# Redesigning a minibinder against a globin from Oweniidae

The target is a globin domain-containing protein from Oweniidae: MECMPGKESRIDDEKGDNMDTVEPGTGLTPREKNALRDTWAVVMQDKRKNGFLFFKKFFEMFPKMQGYFKFRDVELNDLEENATFKLHAGKVFTQINNMVENLDNVPELVGIIKGVGSDHAPNGITAEAFENLRDAFLAFLVERMSATITPFQKTSWEKVMGVIVALAQDGFNSAKGTQ

The starting design is a 72-residue helical minibinder: MSPEERRRRRQAEEAERALEEIAREGGPAGRELAREMRRYLREAYEGGDLELFDEVVELIREVQEEVRRARR

A model of the two together, with the target as the first chain:
């Protein structure tokens, strides 16, 4: 049965427009930021398991990256119970959580990401490592949430990971270049 | 010093004592692990990173329990 034109969710005009307005500092819309928050909340419900599964994916895709860590000789399936690995994975997931919590605070978000980049400058890695991390995180997320992740949620993560990589590389390169 | 800062200092002191136990009772692997955990603890505490601090304290307690169980 067709409805009146007045089936109008469009009656309420003060909120809908803002959900798709691009915020210039990140290039993200509020709808994209909510997609990030919604998916990240699910990941954090099982933080330690998902931290392990992410890094397992990362080292499966990029085996040479494991060589930069003290757990370089630990078999991948043994990482989950390795205490040094748990320390590092916990730090990384705390950093990502801080980024998600600051999606609406652009100065703070940028500082967090650049700081992550600059903190890695003495580690002997190249800036390409952040692109590797991005690719592994996206693969992990799609695999882990394959039953529930929407195309919009996936695309939102691809977008923010691009921003994260660019800013982390900027912080990394600036720290390496300052002497 | 605020009550929160005093509480954090006590937590850090308790964590340091747990690290001493891990190093003492956990053999060569325990000594190395305690050294690593101490580095993360200090980074989080001195940097004011409260979320990392809480995570590291939790992990220290877990390792301390594992060491205690292995000695039983």

The site is mostly helical. On the target, A83, L87, G90 and T94 form an uncharged strip bordered by the positive side chains of K47, R48, K70, K86 and K91. The binder meets this surface with its second and third helices.

All structures and outcomes here are computed predictions, and none has been tested in the lab. Each variant is built on the best design so far and compared with it.

## L33F

What happens when binder L33, which rests against target A83 from helix 2, becomes phenylalanine? The change is predicted to be severely damaging. The binder can no longer be placed with confidence, perhaps because a rigid ring does not fit where the helices approach so closely.

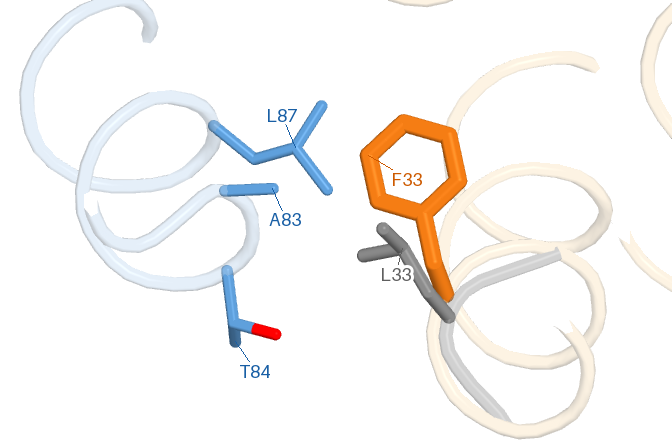
L33F is overlaid on the earlier pose near target A83, T84 and L87, with the old side chain gray, the new one orange and target residues blue. Throughout, dashed lines are the polar contacts of just the one model drawn; the text goes by what most predictions agree on, which may be fewer bonds.

## E36K

Binder E36, on helix 2, forms a salt bridge with target K70. What does reversing its charge do? Lysine is predicted to be highly deleterious, and no reliable complex emerges. A likely reason is that an attractive pair becomes two positive charges facing each other.

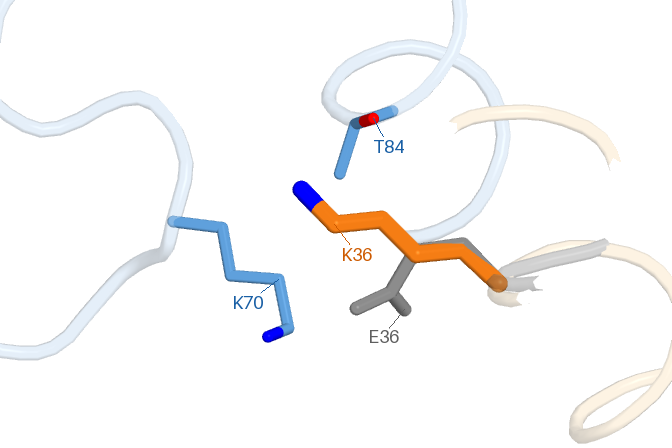
E36K is overlaid on the earlier pose beside target K70 and T84.

## E43Y

Farther along helix 2, E43 pairs with target K91. How does tyrosine fare there? It is predicted to be very damaging, leaving the binding mode uncertain. The bulky ring may be hard to accommodate, so the lost charge need not be the cause.

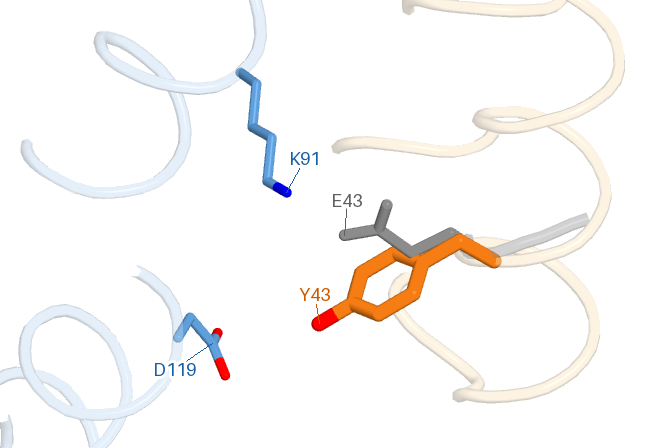
E43Y is overlaid on the earlier pose with target K91 and D119.

## E55I

On helix 3, E55 makes salt bridges with target K47 and R48. What if it becomes isoleucine? This is predicted to be advantageous, and the change is kept. I55 packs against target G90, while binder E36 gains contact with target L87. Glycine has no side chain, so it probably leaves a hollow that suits a nonpolar group better than a carboxylate.

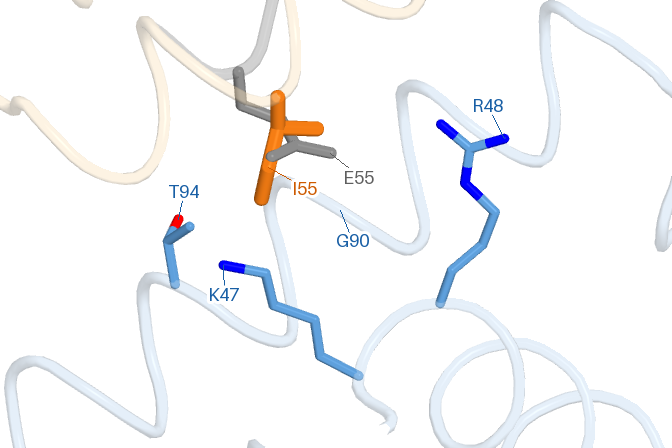
E55I is shown with target K47, R48, G90 and T94.

## E51L

In the best design so far, E51 on helix 3 pairs with target K47 and lies against T94. What does leucine do in its place? It is predicted to be strongly beneficial and is carried forward. L51 sits against target T94 and N97, plausibly covering them without the cost of stripping water from a charged group.

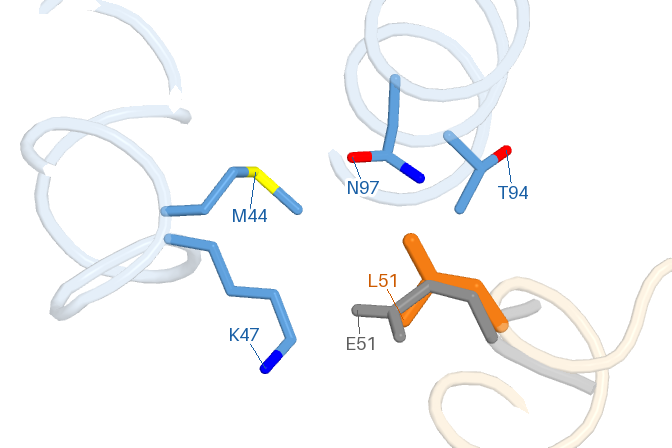
E51L is shown with target M44, K47, T94 and N97.

## E25D

E25, on binder helix 1, has no lasting contact with the target. Does shortening it to aspartate matter? The change is predicted to be neutral and is not kept. D25 has no regular partner either, which likely explains why little changes.

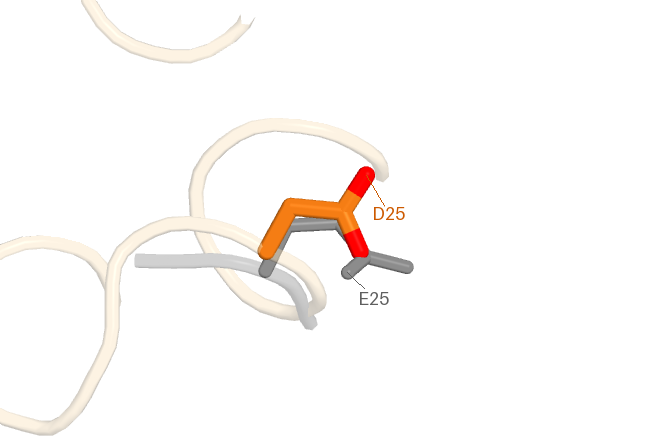
E25D is shown with no target residue near enough to draw.

## V56P

Binder V56 leans on target L87 from helix 3. What is the effect of proline? The variant is predicted to be severely deleterious and has no dependable placement. Proline lacks the backbone hydrogen that helical hydrogen bonding requires, so it probably distorts a helix that supplies much of the interface.

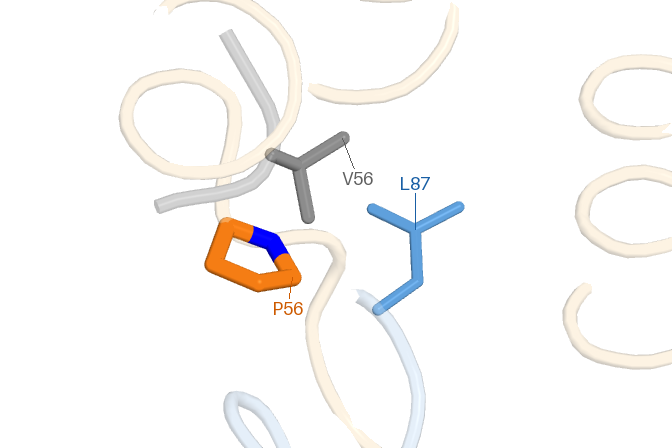
V56P is shown beside target L87.

## D49F and L51N

D49, in a binder loop, grazes target T94 and N98, while nearby L51 covers target T94 and N97. What if they become phenylalanine and asparagine, respectively? Together they are predicted to be highly damaging. F49 only brushes target N98, and N51 hardly reaches target N97. Lost leucine packing is a plausible cause, though the two changes cannot be separated here.

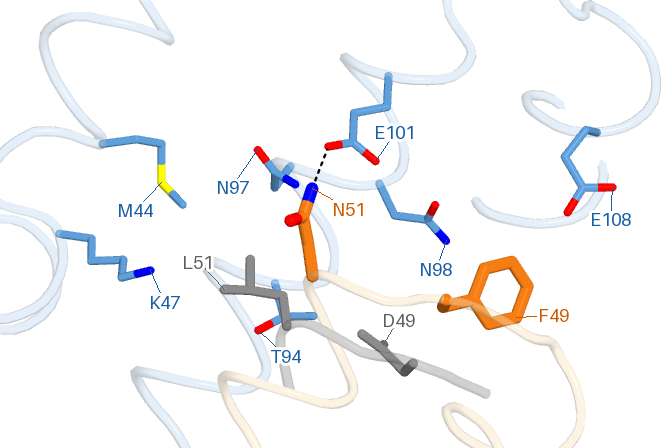
D49F and L51N are shown with target residues including T94, N97 and N98.

## L51F

How does phenylalanine compare with binder L51 against target T94 and N97? It is predicted to be strongly deleterious. F51 contacts target M44, K47 and T94 but leaves N97, and binder I55 loses its packing against target K47. The ring may disturb the fit of its neighbors, suggesting that shape matters here as well as hydrophobicity.

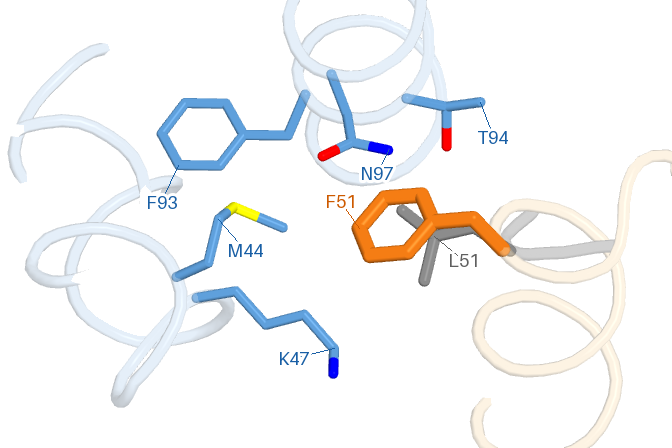
L51F is shown with target M44, K47, F93, T94 and N97.

## A12F and L59I

A12 on helix 1 has no consistent target contact, while L59 on helix 3 lies against target K86 and L87. What comes of phenylalanine at 12 with isoleucine at 59? The pair is predicted to be beneficial, and both are retained.

F12 stays off the interface, I59 keeps the same partners, and binder E58 gains packing against target R48. Isoleucine might adjust the local fit, or phenylalanine might steady the binder's fold, but neither can be credited alone.

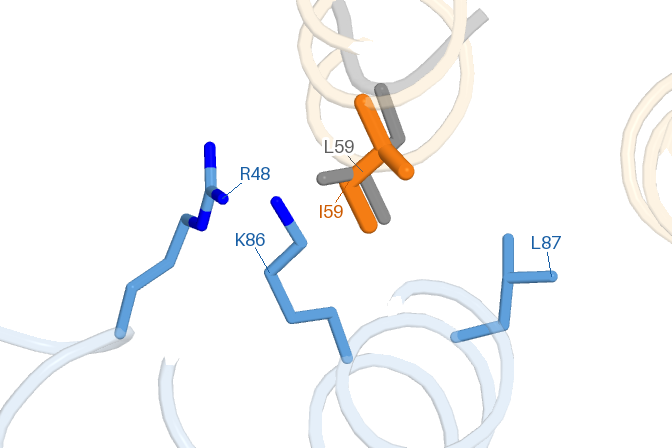
L59I is shown with target R48, K86 and L87.

## D49N

Binder D49 makes glancing contact with target T94 and N98. Does its charge matter? Asparagine is predicted to be tolerated, with no clear gain, so aspartate stays. N49 skims target T94, and a salt bridge between binder E32 and target K70 disappears. Neither that bridge nor the loop's charge seems essential.

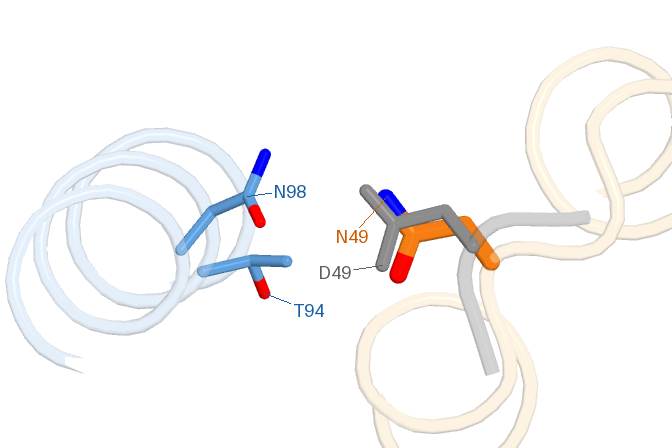
D49N is shown with target T94 and N98.

## E43D and E62F

Binder E43 pairs with target K91, and E62 on helix 3 with target R48 and K86. What happens with aspartate at 43 and phenylalanine at 62? The combination is predicted to be very damaging, and its position on the target is unresolved. Removing the acid between two positive residues could be responsible, although the shorter reach at 43 may contribute.

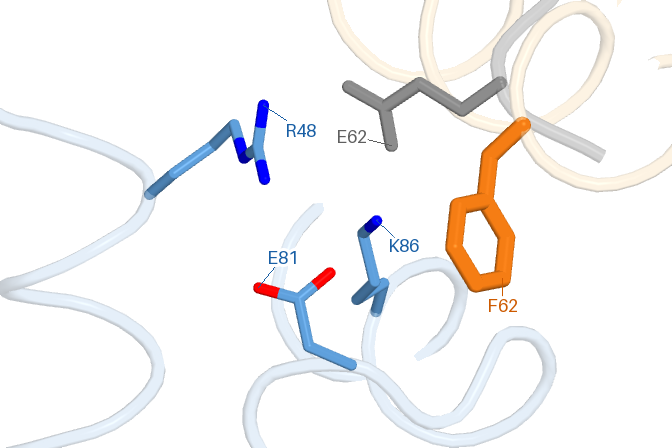
E62F is shown with target R48, E81 and K86.

## I55L

Binder I55 now touches target K47 and G90. Does its isomer leucine behave differently? The swap is predicted to be neutral, so isoleucine remains. L55 keeps both partners and adds target R48, suggesting that either branched nonpolar side chain can fill this space.

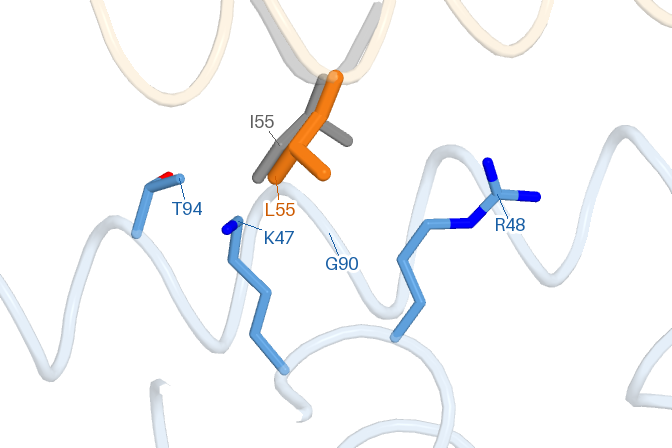
I55L is shown with target K47, R48, G90 and T94.

## E62Q

What if binder E62, with its salt bridges to target R48 and K86, becomes the similarly sized but uncharged glutamine? The change is predicted to be highly deleterious. Q62 hydrogen bonds to target K86, but both bridges are gone, and binder E58 also loses its packing and salt bridge with target R48. The negative charge appears to organize this whole cluster.

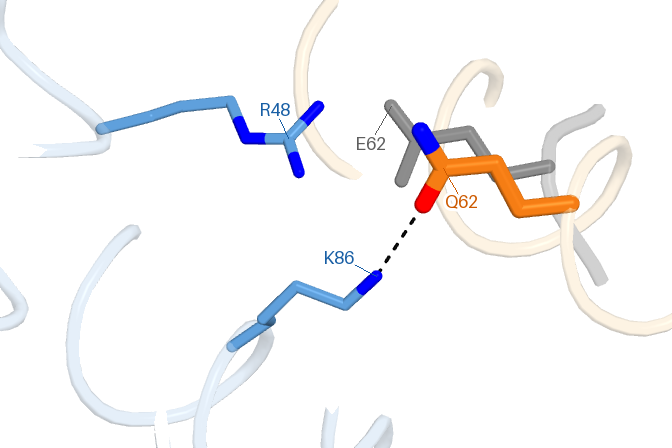
E62Q is shown with target R48 and K86.

## E43Q

How does the same substitution play out at binder E43, the partner of target K91? Here it is predicted to be tolerated, without enough difference to be kept. Q43 only grazes K91, binder E32 loses its bridge to target K70, and binder E58 its packing on target R48. The charge at 43 thus seems dispensable, pointing to size or shape as tyrosine's earlier problem.

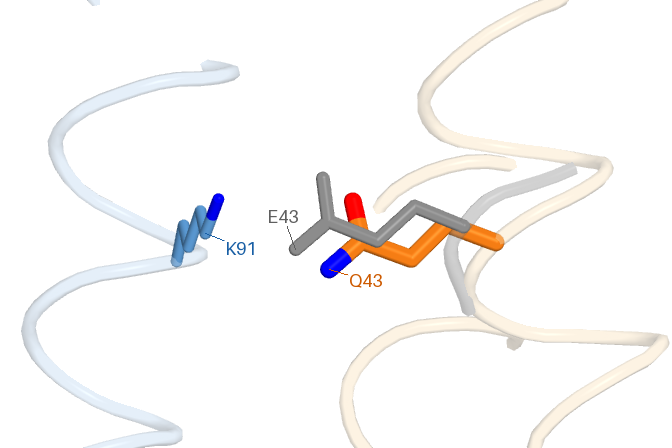
E43Q is shown beside target K91.

## M37W

On helix 2, M37 rests on target L87. What does tryptophan do there? It is predicted to be severely damaging. W37 reaches target A83 as well as L87, but binder L33 comes away from A83. Binder E36 also loses a hydrogen bond to target T84, and binder E32 its bridge to target K70. The large ring probably wedges this part of the helix outward.

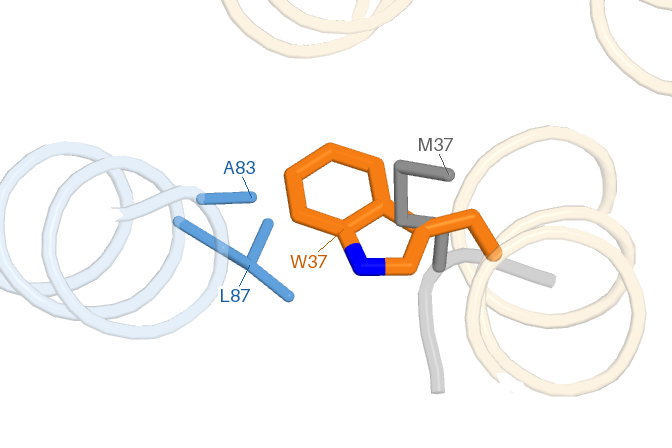
M37W is shown with target A83 and L87.

## The resulting design

The best design overall carries A12F, E51L, E55I and L59I: MSPEERRRRRQFEEAERALEEIAREGGPAGRELAREMRRYLREAYEGGDLLLFDIVVEIIREVQEEVRRARR

Together these changes are predicted to be strongly advantageous over the start, and the interface is modelled with confidence.

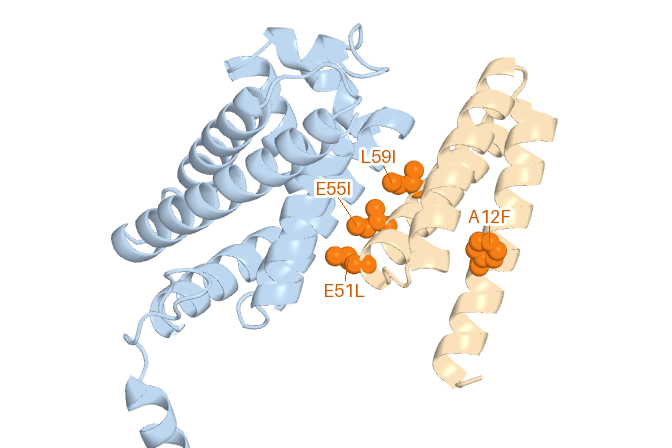
The final complex shows the target in pale blue and the binder in pale orange, with side chains that differ from the start as orange spheres.

## What this target wants

The predictions favor medium-sized nonpolar side chains along the target's uncharged strip. On binder helix 3, that means leucine at 51 against target T94 and N97, and isoleucine or leucine at 55 over target G90. Binder M37, Y40, V56 and I59 surround target L87, while binder L33 covers target A83 and binder L52 meets target K91 and T94. Of these, Y40 and L52 are never varied, and I59 is tested only alongside F12.

At the positive rim, the predictions favor glutamate at binder position 36, facing target K70, and at 62, facing target R48 and K86. Other salt bridges appear less valuable: position 43 accepts glutamine, and 51 and 55 do better with aliphatic packing.

They disfavor aromatic rings at binder positions 33, 37, 43 and 51, proline at 56, a positive charge at 36 and loss of the negative charge at 62.